# Editing a minibinder against a bacterial antibiotic biosynthesis monooxygenase

This site on a bacterial antibiotic biosynthesis monooxygenase mixes hydrophobic side chains with charges of both signs, along a strand edge and the helices beside it. A binder has to cover the greasy surface without leaving buried polar groups unpaired.

Target sequence: MNIPKALVRPTLFFGAALALIACHTNPGTQTPQKVRLAKVVIDSTQLESYKKILKEEIEASVQKEPGVLTLYAVFEKERPSHLTILEIYASEEAYQSHIKTPHFLKYKNGTAAMVKALELIDADPLIPGLKIK

Starting binder, 63 residues: QLTKEEAIEALKELVENGLADEEELLFYKLALKKNGKWQPVIKDGRVVFYRDEESRKAYEAAQ

Folding the sequences together gives this model.
Amino acid sequence: MNIPKALVRPTLFFGAALALIACHTNPGTQTPQKVRLAKVVIDSTQLESYKKILKEEIEASVQKEPGVLTLYAVFEKERPSHLTILEIYASEEAYQSHIKTPHFLKYKNGTAAMVKALELIDADPLIPGLKIK
Amino acid sequence: QLTKEEAIEALKELVENGLADEEELLFYKLALKKNGKWQPVIKDGRVVFYRDEESRKAYEAAQ
């Protein structure tokens, strides 16, 4: 093993992951969604540039990828460089396709140096079929 | 402390085991190219990436 035991010792990931795998999608939706919260902190001196690049990525993703149901980004009012993106993909396959698109890769390449912190949190939707009008 | 290569290999292993994903691996590789100080941290079963110690302190204070 090339990593510290602390990095792999949370075998509770496997237990929690197995529980999540056993949690089936609601029968009434027929949509096997992938839902995620992306929590990002941006270097405040680059925030305007970041917003422009993020806007272009989100618009391209929603327009070009039917499997990207939403990428809803919000910036905190009191801490404008702190944002959360609610990401909803129609399926795991749609997500895997999304992260290989030219517009996604352009976003990641163009903004990686602007990021101060990144956390990606898989989430379970309360109402999987609920739409943002 | 892990070297950059060791950290990348550790993250690849997490991806293979379903504990992280390809987006996190991609981001980390790009971040290391721009700033070699990046370290991933396991927190509550998730990977959190910080550019440096100041960024980690600020993020944790915001929680």

The binder sets its second helix against the target's helices and pairs its second strand with the strand edge. Every structure and binding outcome here is computed, not measured. Each variant is made from the running best and compared with it.

## G45I

Binder Gly45 sits in a loop and makes no lasting target contact. The predicted call on G45I: far worse. No reliable pose emerges. The loop may need a backbone shape that suits glycine but strains a β-branched isoleucine.

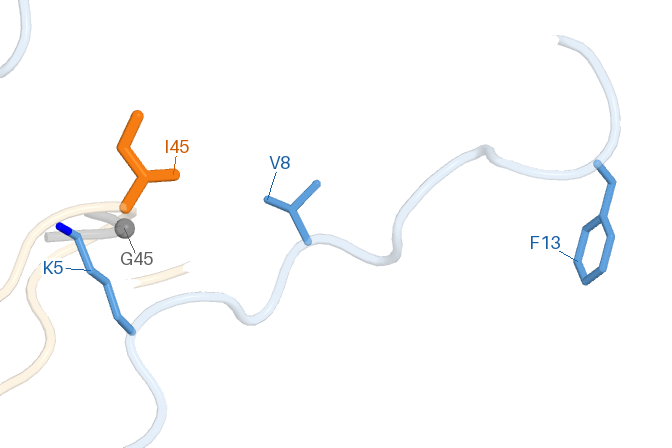
G45I near target Lys5, Val8 and Phe13, with the old residue gray, the new one orange and the target's residues blue. Here and below, any dashes link polar atoms that lie close in one sampled model; the text goes by what most predictions agree on, which may be fewer bonds.

## R51G

Binder Arg51, in a loop, forms a salt bridge with target Asp43 and both packs against and shares a backbone hydrogen bond with target Lys116. There is reason to expect that R51G makes binding much weaker. The binder cannot be placed confidently, plausibly because glycine removes the charge pair and loosens the loop.

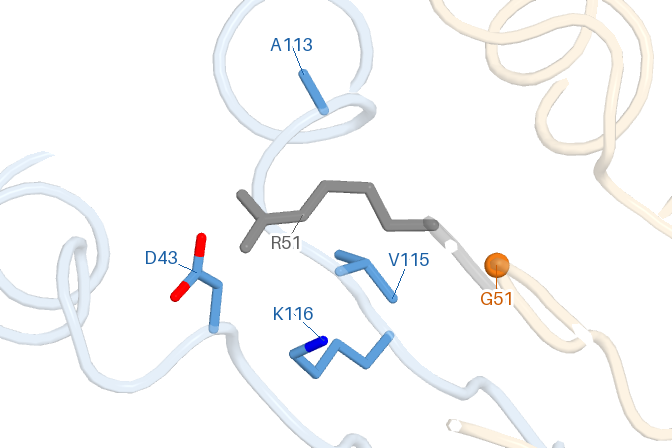
R51G with target Asp43, Ala113, Val115 and Lys116.

## A10K

Binder Ala10, in helix 1, grazes target Ile3. Should the binder carry A10K, its affinity is predicted to hold steady. The lysine finds no lasting partner, suggesting a peripheral position. Alanine stays.

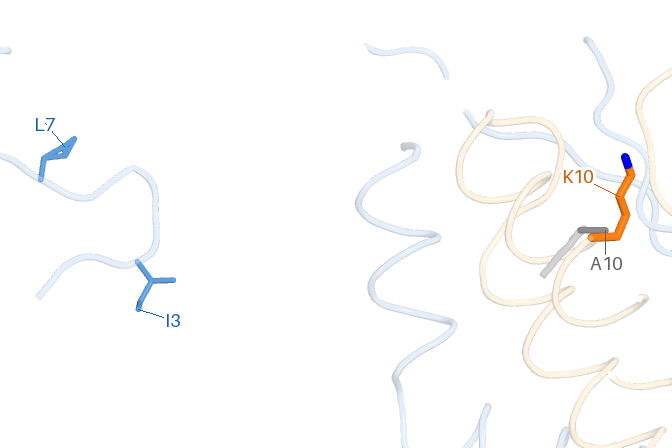
A10K with target Ile3 and Leu7.

## E22I

Binder Glu22, in helix 2, only brushes target Ile99. The computed call on E22I: worse. Isoleucine just reaches target Gln96 and Ile99, and binder Asp21 gains a salt bridge to target Lys34. The new hydrophobic side chain may be too exposed to pay its way.

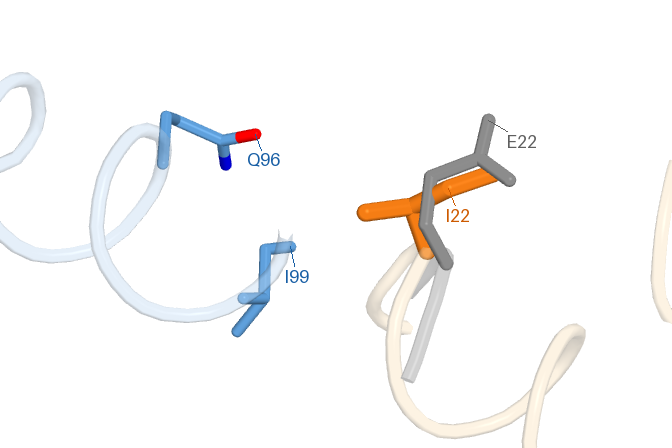
E22I with target Gln96 and Ile99.

## A10M

A10M lengthens binder Ala10, which lightly touches target Ile3. Binding is expected to be neither stronger nor weaker. Methionine rests against Ile3 and the pose shifts, but this outlying contact apparently adds little. The edit is not kept.

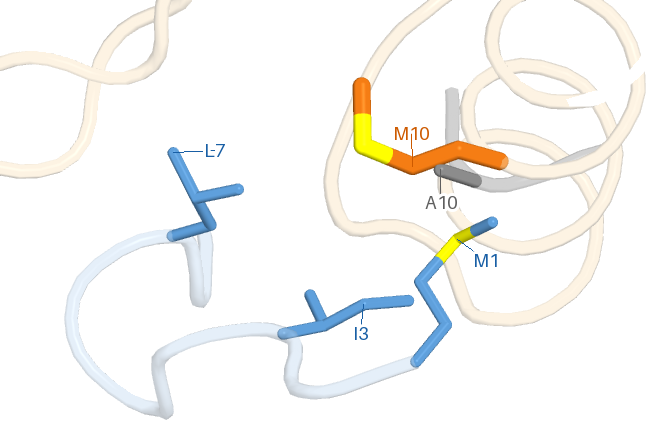
A10M with target Met1, Ile3 and Leu7.

## D44E

Binder Asp44 is a loop residue without a steady target partner. With D44E, predicted affinity holds steady. Glutamate also stays clear of the target, so moving the same charge outward probably changes little. The starting design remains the running best.

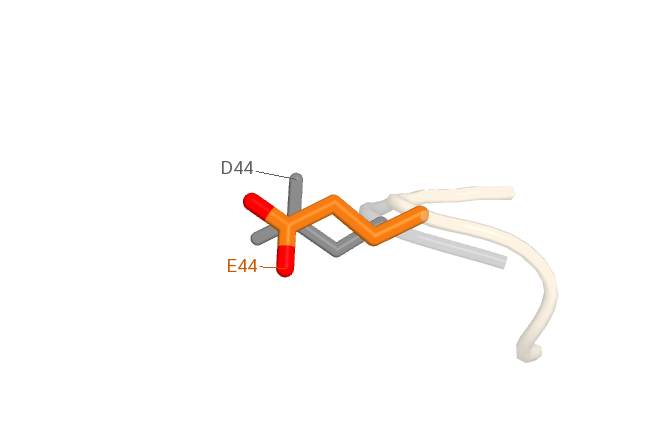
D44E, with no target residue near enough to draw.

## R46E

Binder Arg46, on strand 2, forms a salt bridge with target Glu119 and lies against target Ile121. The predicted call on R46E: far worse. No dependable pose is found. Repulsion between the new carboxylate and Glu119 is a likely cause.

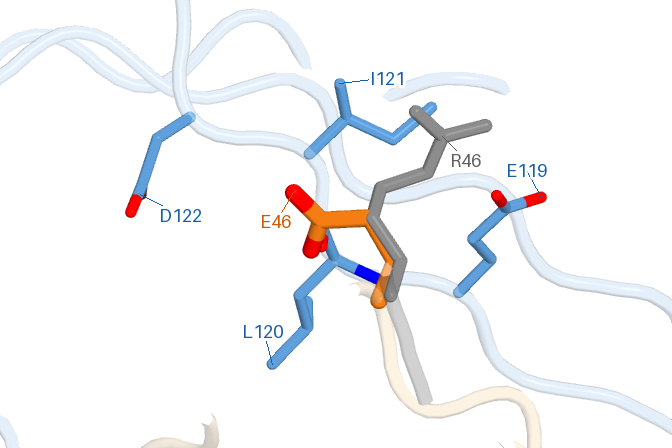
R46E with target Glu119, Leu120, Ile121 and Asp122.

## F49D

Binder Phe49, on strand 2, meets target Leu118 through both packing and a backbone hydrogen bond. There is reason to expect that F49D weakens binding greatly. The pose becomes uncertain. Aspartate offers little nonpolar surface, and burying its charge beside a leucine is probably costly.

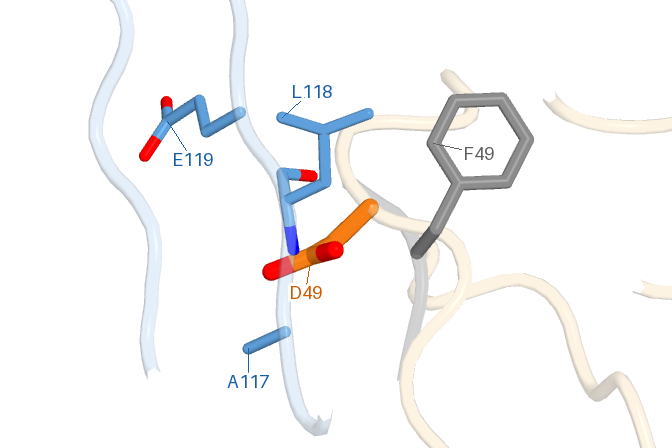
F49D laid onto the earlier design's pose, with target Ala117, Leu118 and Glu119.

## E23K

Binder Glu23, in helix 2, forms salt bridges with target Arg36 and Lys108. It also hydrogen-bonds to the target's Tyr95, packs against its Phe104, Lys108 and Leu120, and lies near its like-charged Glu87. Should the binder carry E23K, its predicted affinity falls sharply. No convincing pose remains. Lysine would face two positive residues, which likely outweighs any attraction to Glu87.

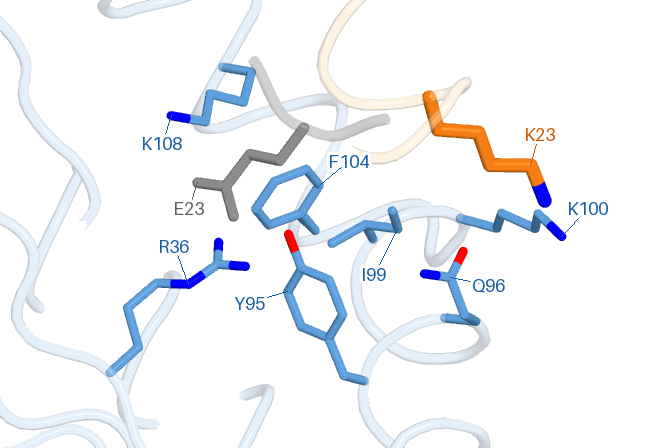
E23K laid onto the earlier design's pose, with target residues including Arg36, Tyr95, Phe104 and Lys108.

## N17K

Binder Asn17, in helix 1, has no stable contact with the target. The computed call on N17K: better. Lysine has none either, and binder Gln63 loses its hydrogen bond to target Lys39, so the contacts do not explain the gain. This variant becomes the running best.

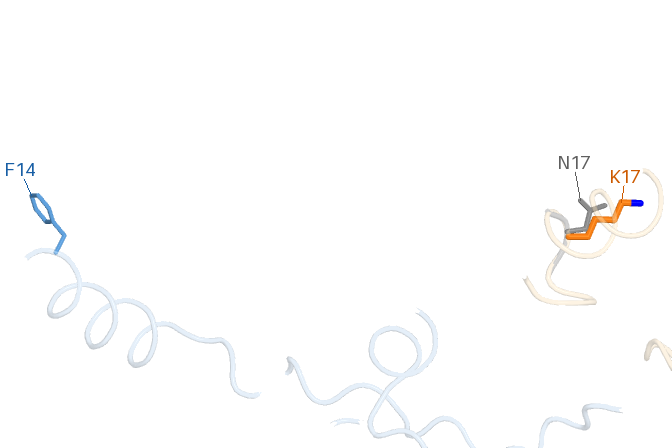
N17K with target Phe14.

## S55T

Binder Ser55, in helix 3, rests against target Lys116. S55T is expected to leave binding neither stronger nor weaker. Threonine keeps that contact, and its extra methyl group seems merely tolerated. Serine stays.

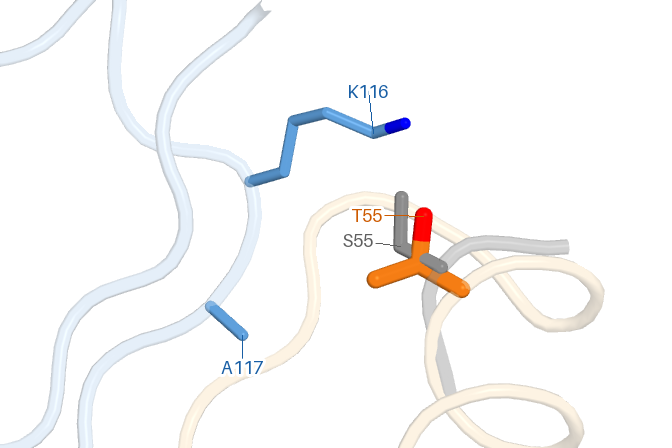
S55T with target Lys116 and Ala117.

## R51W

Binder Arg51 still pairs with target Asp43 and holds target Lys116 by packing and a backbone hydrogen bond, despite their like charges. Should the binder carry R51W, its modelled affinity drops steeply. Tryptophan keeps the packing and backbone bond and adds target Ala113, but the salt bridge is gone. Binder Lys34 and Trp38 also lose their packing against Ala113 and Lys116, respectively. Taken with R51G, this suggests that the charge pair matters and bulk cannot replace it.

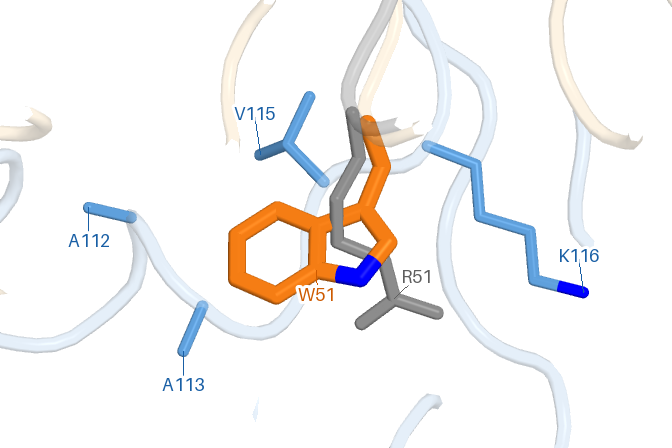
R51W, with the old binder laid onto the new pose, near target Ala112, Ala113, Val115 and Lys116.

## F49L

F49L replaces the binder ring that lies against target Leu118. The predicted call: worse. Leucine retains the packing and the backbone hydrogen bond, while binder Leu26 loses touch with target Lys108. The penalty is milder than with aspartate, which suggests that hydrophobicity helps and the larger aromatic ring fits best.

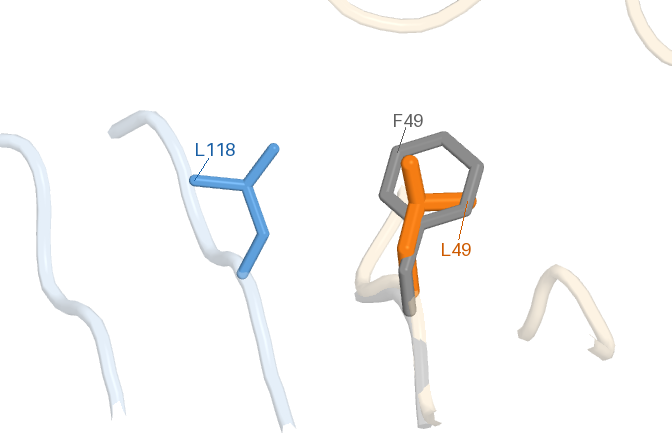
F49L with target Leu118.

## P40A

Binder Pro40, on strand 1, makes no lasting target contact. There is reason to expect that P40A makes binding stronger. Alanine makes none either, so contacts offer no explanation. Restoring the backbone NH that proline lacks may steady the binder's sheet. P40A joins N17K in the running best.

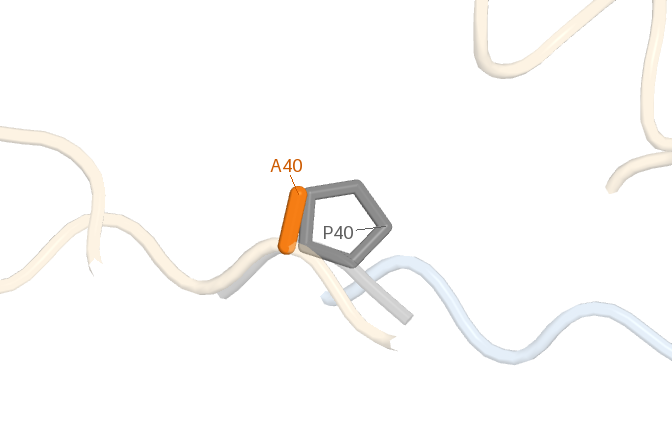
P40A, with the old binder laid onto the new pose and no target residue near enough to draw.

## E24L

Binder Glu24, in helix 2, lies against target Leu120. Should the binder carry E24L, its affinity is predicted to fall a long way. Leucine still meets Leu120, but the pose shifts and binder Asp21 comes close to target Asp122. That repulsion may contribute: a hydrophobic neighbor does not guarantee that a hydrophobic edit suits.

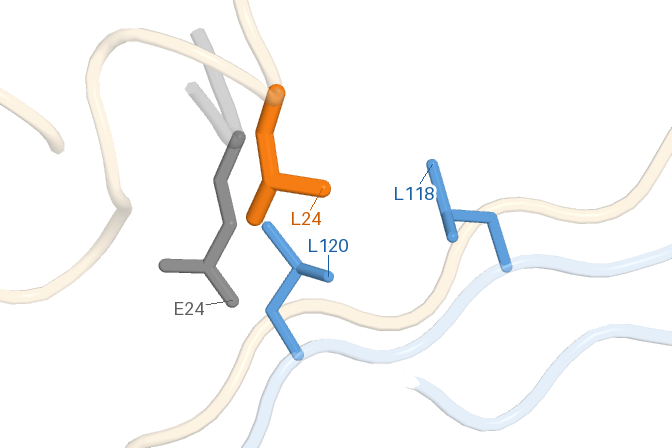
E24L with target Leu118 and Leu120.

## L11F

Binder Leu11, in helix 1, has no steady target partner. The computed call on L11F: better. Phenylalanine has none either, but the pose moves. Binder Glu23 gains packing against target Ile99, while binder Asp21 loses its hydrogen bond and packing with target Tyr95. The benefit is probably indirect, perhaps through packing within the binder. L11F is carried forward.

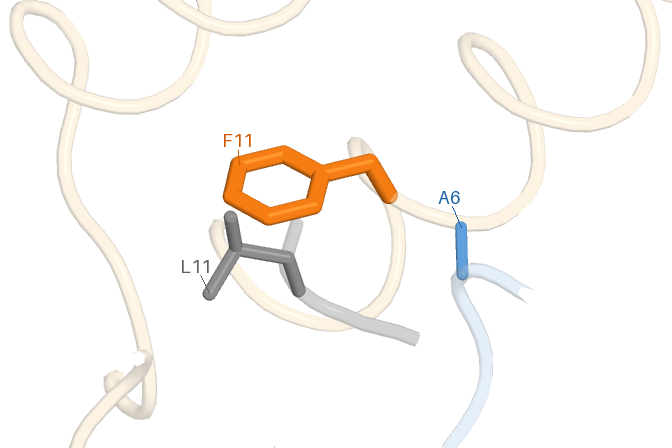
L11F with target Ala6.

## F11M

F11M replaces the binder's new Phe11, which makes no lasting target contact. Binding is expected to be neither stronger nor weaker. Methionine also stays off the target, and the pose shifts again. Binder Asp21 regains its hydrogen bond to target Tyr95, while binder Arg46 leaves target Ile121 and nears the positive target Arg36. These changes may cancel. Phenylalanine stays.

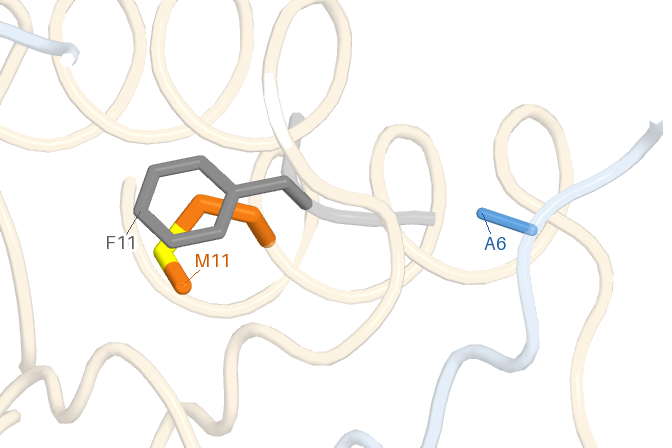
F11M with target Ala6.

## R46A

In the running best, binder Arg46 packs against target Glu119 and Ile121 and forms a salt bridge with the former. With R46A, predicted affinity holds steady. The pose shifts, and alanine only skims target Glu119 and Leu120. The salt bridge appears dispensable in this background, so R46E probably suffers more from the added acid than from the missing arginine. The edit is not kept.

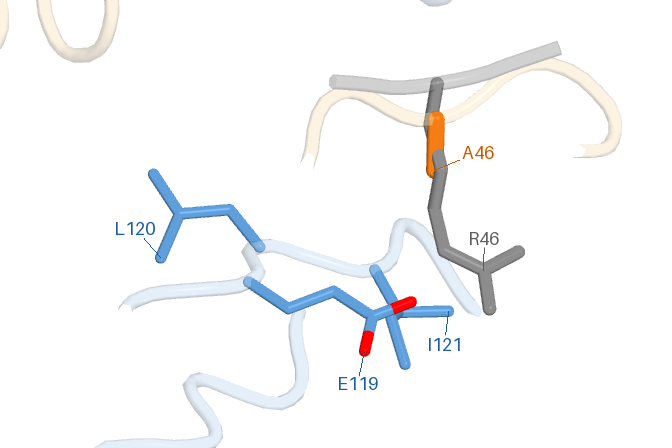
R46A with target Glu119, Leu120 and Ile121.

## The final design and what the target wants

The overall best carries N17K, P40A and L11F, and is predicted to bind far better than the start, with a confidently modelled interface.

Final sequence: QLTKEEAIEAFKELVEKGLADEEELLFYKLALKKNGKWQAVIKDGRVVFYRDEESRKAYEAAQ

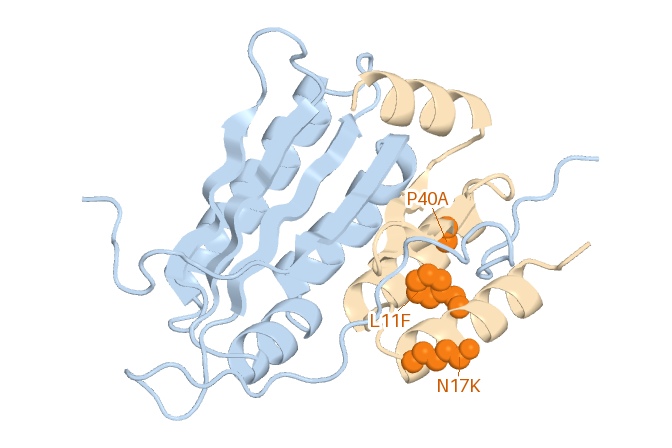
The final complex, with the target pale blue, the binder pale orange and the side chains changed by L11F, N17K and P40A as orange spheres.

The predictions favor an acid at binder position 23, between target Arg36 and Lys108, an aromatic ring at 49 against target Leu118, and arginine at 51 to reach target Asp43. The backbones of positions 49 and 51 also pair with the target's strand edge. Binder Phe27, Leu30, Trp38 and Tyr59 supply further packing, though no variant tests them.

The predictions disfavor reversing the charge at binder position 23, placing an acid at 46 or 49, swapping Glu22 or Glu24 for the hydrophobic residues tried, and putting isoleucine in place of Gly45. Positions 10, 44 and 55 tolerate the edits tried, and 46 accepts alanine. Away from direct contact, the predictions favor lysine at 17, alanine at 40 and phenylalanine or methionine at 11, perhaps because these help the binder present the interface it already has.